Researcher: The target is a bacterial DUF2249 domain-containing protein: MNQQTFRANIDVRSIRPQERHPLIFRTFYELEPGEALLLTNDHDPKPLYYQFQQEQGENFNWQYLEEGPEIWQVQISKLG

The starting antibody Fv is: VH: QVQLVQSGAEVKKPGSSVKVSCKASGGSIRYYGISWVRQAPGQGLEWMGGILPVLDRINYAQKFQGRVTITADESTSTAYMELSSLRSEDTAVYYCARSAGFYDAFGFWGQGTLVTVSS VL: DIVMTQSPDSLAVSLGERATINCKSSQSLTYDNGKYYFLAWYQQKPGQPPKLLIYWASIRNSGVPDRFSGSGSGTDFTLTISSLQAEDVAVYYCQQFFSLPFTFGQGTKVEIK

Predicted structure:
């Protein structure tokens, strides 16, 4: 099992909607390969997942750690 | 709140070049998609290309490949679009627009820059 | 390139009545046939830049009145203004942000009848 290092914990429930995705992408871009961020949300962040697929291709990993119904947590890892 | 402020209107002759600036007030452009969209008089919107500065990622619409250059200066929070070999059909309002990532909707738009190409 | 086709090119609607604008993409705007599509709607008034109304096909942008809604799936999308107001007279554009180059529909002019 690969060991992951969390560089940041982002709980978007306390962040204004318009600031959420920019903060997440900024945090991801600043990760080193092998590092990860932890995202906490009040719903399945599916649009964000689709953006990562388009922008990052195979350079990221997306792992649900908690799947609701009230709290969603996703580990987003930088690969490569 | 972010504002995108563009350089002023320009009148150009065919065959020349124009460089339009787009300054973001209230924040860095490093982590955002900055795109250029033009609109000829009475016409629709046409995406020309865009830049994501943090990745040094630049994409151009094929129609403009070879004539358009998009750059960013993060120290001044300013993006630039230069269009060369101007023709009369390049007469348009040129907008810059910001998106949260490169593949996202354009949430913020500059006021537009009218470029008129006439002999 | 993904072609975005709007219909109608223009429409006249009485104040307080429903306005419906359709947009069709030449190919899918998502990875699956789920809830979220790489599609936006913009409003543009004369002499102004476009203003984002709807993104991801159905999510209303901050500050946009709730009479504006977006829907659709597959390749067929709709912008609805449930009760047209005088300030809604504008040109409306759909736009895909799924594949490069990003492309817009030709626009739909909405007027008061």
């Amino acid at each position: 099992m690969n060991q992951q290092t969390f560089r940041a914990n982002i709980d978007v429930r306390s962040i204004r909607p318009q600031e959420r995705h920019p903060l997440i992408f900024r945090t991801f871009y600043e990760l080193e390969p092998g590092e990860a961020l932890l995202l906490t949300n009040d719903h399945d962040p599916k649009p964000l997942y689709y953006q990562f697929q388009q922008e990052q291709g195979e350079n990221f990993n997306w792992q649900y750690l908690e799947e609701g119904p009230e709290i969603w947590q996703v580990q987003i890892s930088k690969l490569g | 709140q972010v504002q995108l402020v563009q350089s002023g209107a320009e009148v150009k002759k065919p065959g020349s070049s124009v460089k339009v600036s787009c300054k973001a007030s209230g924040g860095s452009i490093r982590y955002y998609g900055i795109s250029w969209v033009r609109q000829a008089p009475g016409q629709g919107l046409e995406w020309m290309g865009g830049i994501l500065p943090v990745l040094d990622r630049i994409n151009y619409a094929q129609k403009f490949q070879g004539r358009v250059t998009i750059t960013a200066d993060e120290s001044t929070s300013t993006a630039y679009m230069e269009l060369s070999s101007l023709r009369s059909e390049d007469t348009a309002v040129y907008y810059c627009a910001r998106s949260a990532g490169f593949y996202d909707a354009f949430g913020f738009w500059g006021q537009g820059t009218l470029v008129t190409v006439s002999s | 390139d993904i072609v975005m086709t709007q219909s109608p090119d223009s429409l006249a609607v009485s104040l307080g009545e429903r306005a419906t604008i359709n947009c069709k993409s030449s190919q899918s705007l998502t990875y699956d046939n789920g809830k979220y599509y790489f599609l936006a709607w913009y409003q543009q008034k004369p002499g102004q830049p476009p203003k984002l109304l709807i993104y991801w096909a159905s999510i209303r942008n901050s500050g946009v009145p709730d009479r504006f809604s977006g829907s659709g799936s597959g390749t067929d999308f709709t912008l609805t203004i449930s009760s047209l107001q005088a300030e809604d007279v504008a040109v409306y554009y759909c736009q895909q942000f799924f594949s490069l180059p990003f492309t817009f529909g030709q626009g739909t002019k909405v007027e008061i009848k």

Where do they meet?

Modeller: On a mostly helical surface. VH covers target Pro22, Arg26, Tyr29 and Glu30, with CDR-H3 reaching Gln51, Gln54 and Glu55, while VL gathers around target Pro47 and Tyr50. All structures and binding effects here are computed predictions, not experimental measurements. Numbering is sequential along each chain, and residues without a VH or VL label are the target's.

Researcher: What does VL Phe38Asp + VL Trp56Tyr do?

Modeller: Both original rings lie against Tyr50; the phenylalanine also touches Gln54, and the tryptophan Pro47 and Gln51. Predicted affinity is far lower than for the start. No reliable pose emerges, but adding charge while shrinking this aromatic surface probably suits Tyr50 poorly.

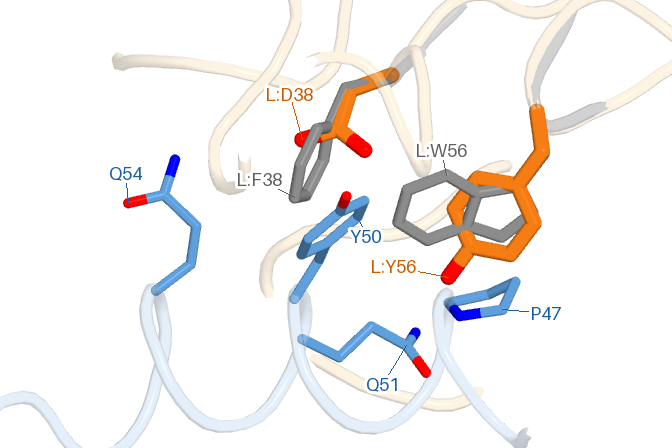
VL Phe38Asp + VL Trp56Tyr, with old side chains gray, new ones orange, and target Pro47, Tyr50, Gln51 and Gln54 blue. These views use one predicted model apiece and draw its polar contacts as dashes; the text counts only contacts that most of the models share.

Researcher: And VH Tyr31Gln + VL Tyr36Met?

Modeller: VH Tyr31 rests on Arg26 and Tyr29 and hydrogen-bonds to Glu30; VL Tyr36 covers Lys46, Pro47 and Tyr50. This mutant scores far below the start. Its placement is uncertain, though losing broad rings at both ends of the site is a plausible cause.

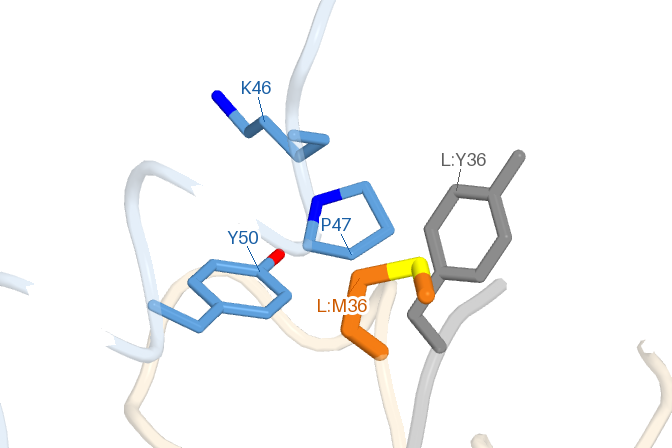
VL Tyr36Met beside target Lys46, Pro47 and Tyr50.

Researcher: What about VH Tyr31Trp alone?

Modeller: Replacing that same tyrosine over Arg26, Tyr29 and Glu30 leaves predicted affinity about level, so the start remains the current lead. Tryptophan touches all three without the hydrogen bond, suggesting that extra ring surface can compensate.

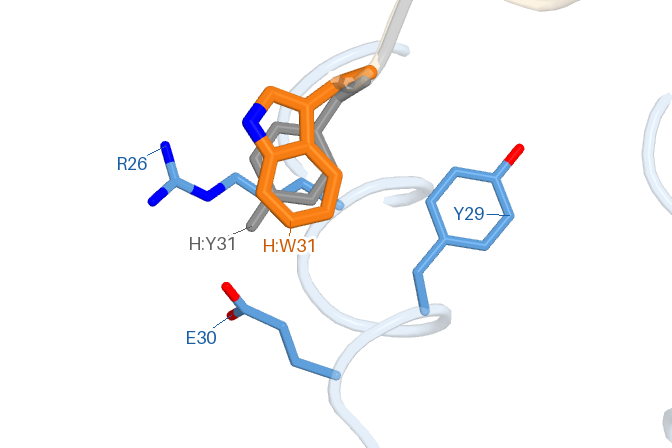
VH Tyr31Trp with target Arg26, Tyr29 and Glu30.

Researcher: How does VH Leu55Gln fare?

Modeller: This CDR-H2 leucine leans on Tyr29. Predicted affinity is higher, and the mutant becomes the current lead. Glutamine keeps that contact, and its amide adds a hydrogen bond to Gln56, the likely source of the gain.

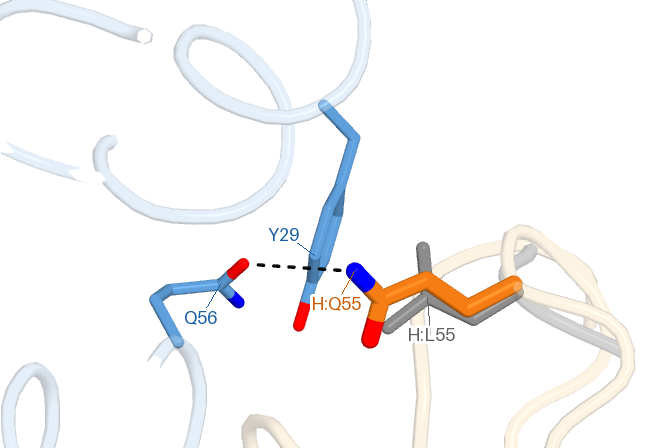
VH Leu55Gln with target Tyr29 and Gln56.

Researcher: And VL Tyr31Val + VL Tyr36Leu, in CDR-L1?

Modeller: VL Tyr31 touches Tyr50, Gln53 and Gln54, hydrogen-bonding to the last; VL Tyr36 spans Lys46, Pro47 and Tyr50. The pair scores below the current lead. Valine meets Lys46 and Tyr50, leucine reaches only Pro47, and VL Asp32 loses its bond to Tyr50. The smaller side chains may cover this helix less well.

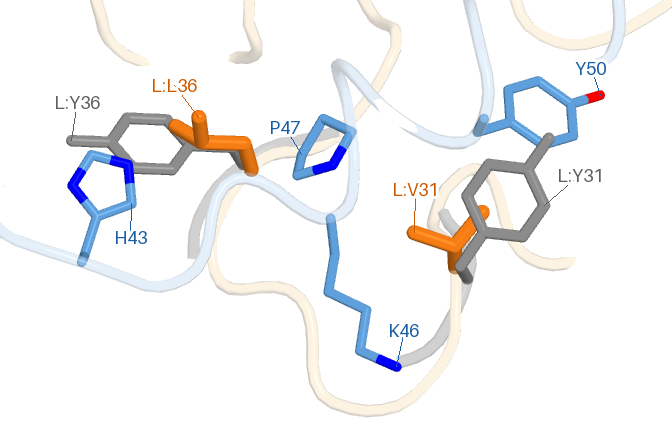
VL Tyr31Val + VL Tyr36Leu near target His43, Lys46, Pro47 and Tyr50.

Researcher: What happens with VH Tyr103Phe + VL Tyr31Ile?

Modeller: VH Tyr103 lies against Gln54 and Glu55, its backbone bonding to Gln51 and Glu55; VL Tyr31 still meets Tyr50, Gln53 and Gln54. Predicted affinity is lower. Both replacements preserve the packing, but the hydrogen bonds to Glu55 and Gln54 disappear, which may explain the drop.

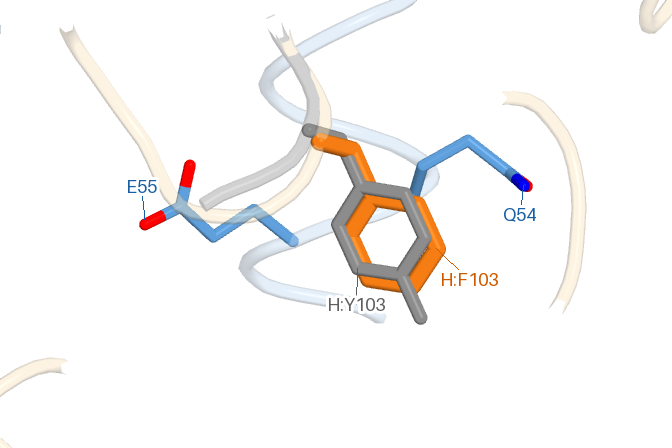
VH Tyr103Phe beside target Gln54 and Glu55.

Researcher: And VH Ala105Pro + VL Tyr31Ile?

Modeller: The CDR-H3 alanine has no lasting target contact, and the tyrosine sits as before. This mutant scores above the current lead and replaces it. Isoleucine now meets Lys46 and Tyr50, while VH Asp104 gains a hydrogen bond to His21 and VH Arg57 one to the Gln54 backbone. Proline stays off the target and might stiffen its loop, but neither substitution can be credited alone.

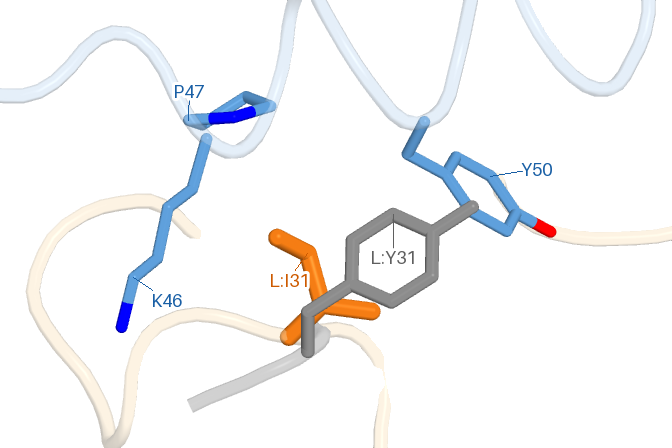
VL Tyr31Ile with target Lys46, Pro47 and Tyr50.

Researcher: What does VH Gly101Met do?

Modeller: The glycine only grazes Phe25 and Glu55. With methionine, predicted affinity is lower, even though it reaches His21, Phe25, Leu48, Gln51 and Glu55. Added contact need not help: CDR-H3 may depend on glycine's small size or backbone freedom.

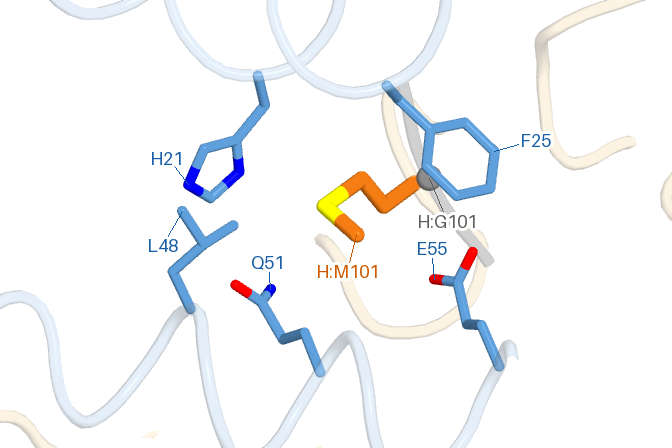
VH Gly101Met among target His21, Phe25, Leu48, Gln51 and Glu55.

Researcher: And VL Ile31Asp?

Modeller: The isoleucine sits against Lys46 and Tyr50. Aspartate scores far below the current lead and yields no dependable pose. Despite the nearby lysine, this spot seems to favor nonpolar surface, perhaps because stripping water from a carboxylate is costly.

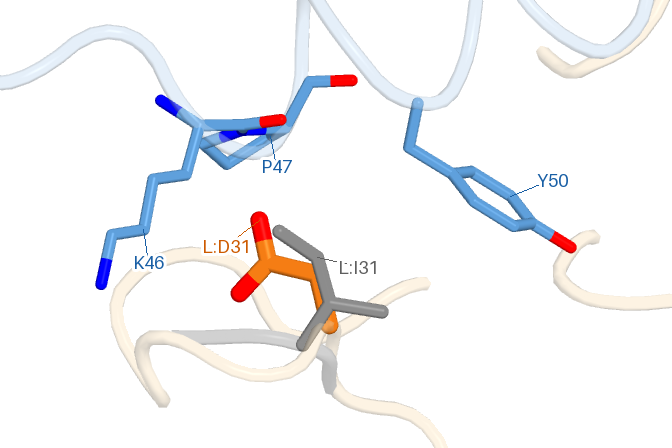
VL Ile31Asp near target Lys46, Pro47 and Tyr50.

Researcher: How about VH Gly101Gln + VL Phe38Leu?

Modeller: The glycine skims Phe25 and Glu55, while the phenylalanine now contacts Pro47, Tyr50 and Gln51. Predicted affinity comes out lower. Glutamine touches Phe25, Gln51 and Glu55 and hydrogen-bonds to Tyr29, but leucine merely brushes Gln54. Lost ring packing, crowding in CDR-H3, or both could be responsible.

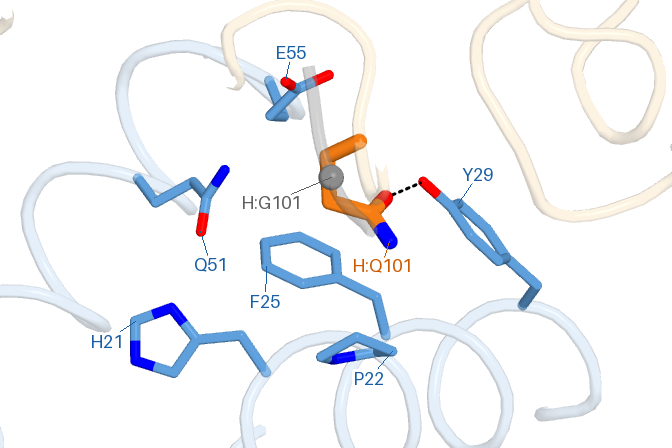
VH Gly101Gln among target His21, Pro22, Phe25, Tyr29, Gln51 and Glu55.

Researcher: What of VH Ser28Thr + VL Gly34Ser?

Modeller: Neither original residue, in CDR-H1 and CDR-L1, touches the target consistently. Predicted affinity is higher, so both substitutions enter the current lead. Threonine remains out of contact, and the new serine just grazes Lys46 and Pro47. The contacts don't explain this gain.

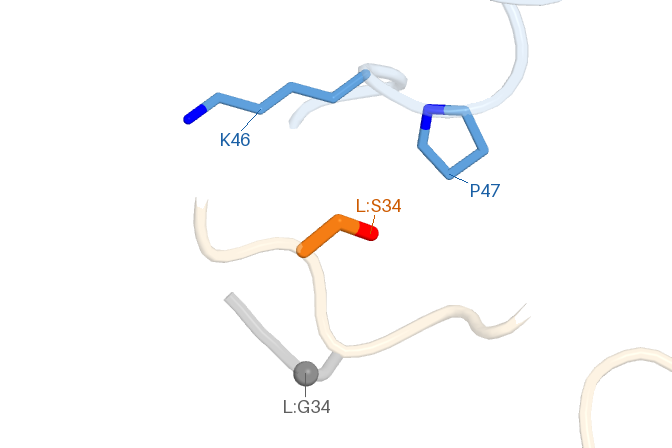
VL Gly34Ser beside target Lys46 and Pro47.

Researcher: And VH Ile58Thr + VH Gly107Lys?

Modeller: Again, neither starts with a stable contact. The mutant scores below the current lead. Lysine reaches Gln18, the binder shifts, and VH Asp104 leaves His21. That loss may outweigh gains such as a salt bridge from VH Arg57 to Glu55.

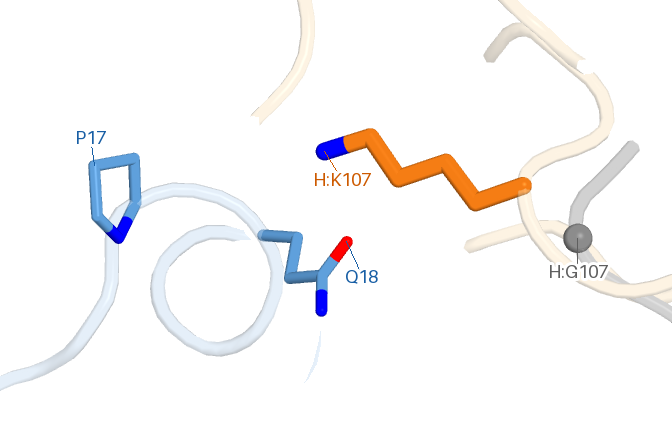
VH Gly107Lys near target Pro17 and Gln18.

Researcher: What about VH Asp104Arg + VL Phe38Tyr?

Modeller: The aspartate hydrogen-bonds to His21 and Gln51; the phenylalanine lies on Pro47, Tyr50 and Gln51. Predicted affinity is far lower, with no trustworthy pose. A long cation probably cannot replace the short acid's bonds, though the added hydroxyl could also fit badly.

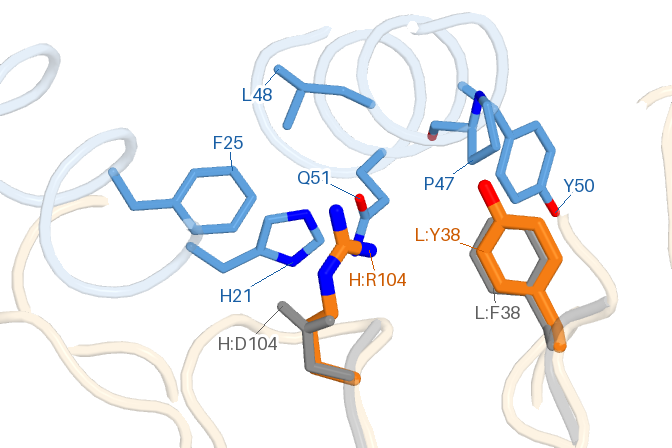
VH Asp104Arg + VL Phe38Tyr with target His21, Phe25, Pro47, Leu48, Tyr50 and Gln51.

Researcher: And VH Phe102Leu?

Modeller: This phenylalanine touches Glu55 and bonds to it through its own backbone. The mutant scores about level with the current lead and is not kept. Leucine preserves both interactions, so the ring appears dispensable.

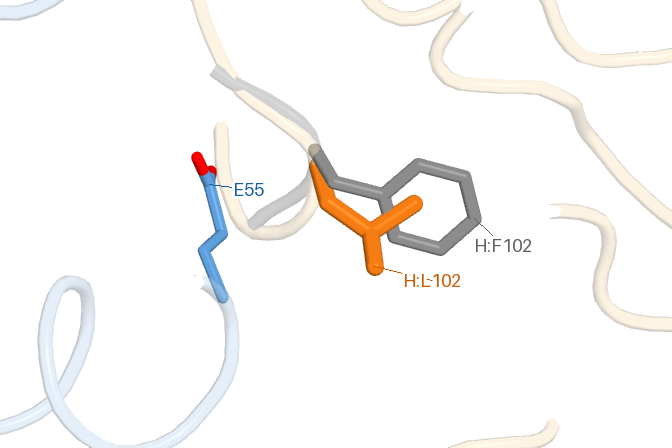
VH Phe102Leu beside target Glu55.

Researcher: How does VH Ala100Ser + VL Phe98Leu fare?

Modeller: The alanine nestles against His21 and Pro22; the CDR-L3 phenylalanine meets Tyr50 through packing and a backbone hydrogen bond. The pair scores far below the current lead. Serine keeps alanine's contacts, but leucine moves to Gln54 and VH Asp104 loses His21. A weaker hold on Tyr50 or a poorly accommodated hydroxyl could contribute.

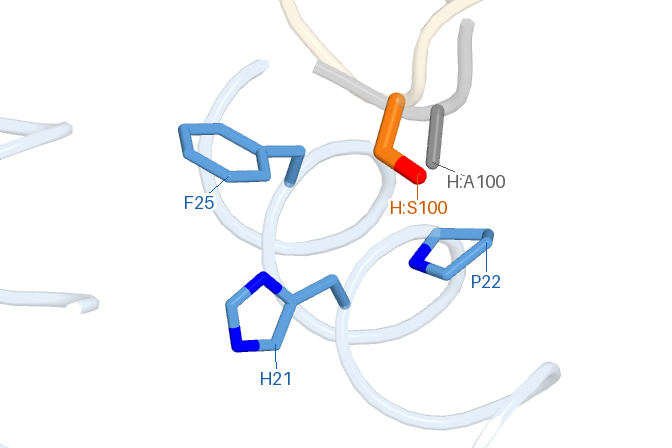
VH Ala100Ser with target His21, Pro22 and Phe25.

Researcher: And VH Pro105Ala + VL Phe98Leu?

Modeller: The proline has no regular target partner, and the phenylalanine holds Tyr50. Here predicted affinity is lower. The binder repositions, leucine's backbone bonds to Gln54, and VH Asp104 again loses His21. That repetition casts suspicion on the shared leucine, although no mutant isolates it.

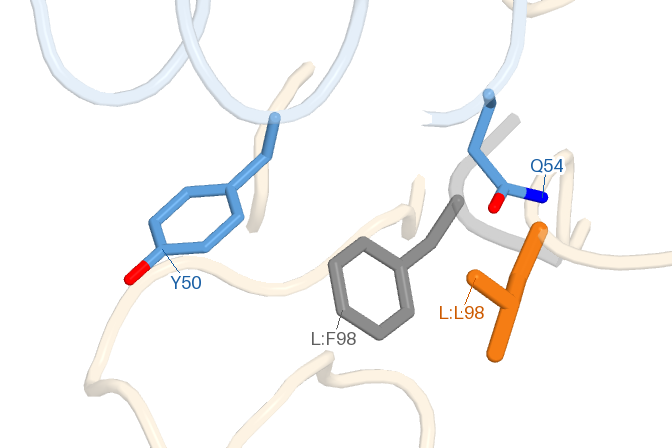
VL Phe98Leu with target Tyr50 and Gln54.

Researcher: What does VL Ile31Leu + VL Phe102Leu do?

Modeller: The isoleucine contacts Lys46 and Tyr50, while this phenylalanine stays off the target. Predicted affinity is essentially unchanged, and the current lead stands. In a shifted pose, VL Leu31 meets Tyr50, Gln53 and Gln54. New bonds to Glu55 may offset those lost to His21 and Gln51.

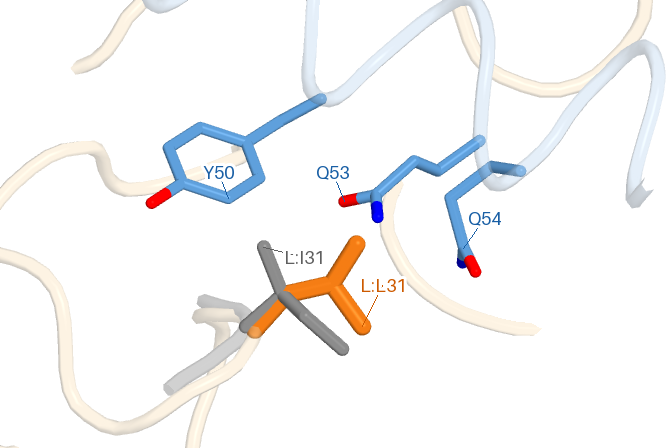
VL Ile31Leu near target Tyr50, Gln53 and Gln54.

Researcher: Which design comes out best overall?

Modeller: The one carrying VH Ser28Thr + VH Leu55Gln + VH Ala105Pro + VL Tyr31Ile + VL Gly34Ser. Its predicted affinity is far higher than the start's, and its interface is modelled with moderate confidence. Its sequence is: VH: QVQLVQSGAEVKKPGSSVKVSCKASGGTIRYYGISWVRQAPGQGLEWMGGILPVQDRINYAQKFQGRVTITADESTSTAYMELSSLRSEDTAVYYCARSAGFYDPFGFWGQGTLVTVSS VL: DIVMTQSPDSLAVSLGERATINCKSSQSLTIDNSKYYFLAWYQQKPGQPPKLLIYWASIRNSGVPDRFSGSGSGTDFTLTISSLQAEDVAVYYCQQFFSLPFTFGQGTKVEIK

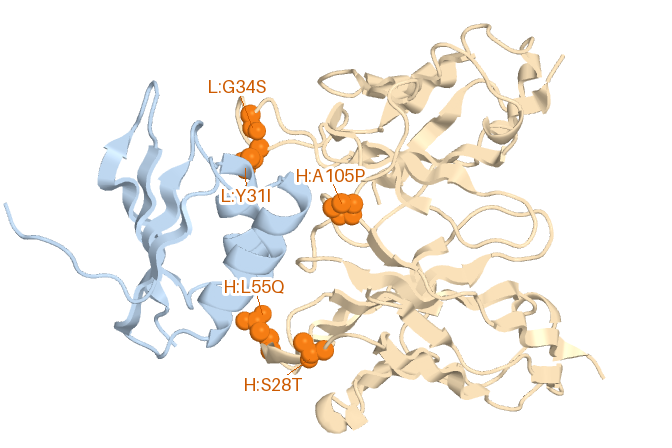
The final complex, with the target pale blue, the binder pale orange and side chains differing from the start as orange spheres.

Researcher: So what does this target want from a binder?

Modeller: The predictions favor aromatic cover around Pro47, Tyr50 and Gln51, supplied by VL Tyr36, VL Phe38, VL Trp56 and VL Phe98, though that evidence comes from paired substitutions. VL position 31 suits a nonpolar side chain such as isoleucine. Near His21 and Gln51, they favor the short acid VH Asp104, with small residues at VH 100 and VH 101. Around Tyr29, they favor a large ring at VH 31 and a glutamine at VH 55 that reaches Gln56. VH Phe102 and VH Tyr103 supply backbone hydrogen bonds, and the former tolerates leucine.

They argue against aspartate at VL 31, shrinking the VL rings around Tyr50, replacing VH Gly101 with a long side chain, and probably reversing the charge at VH 104.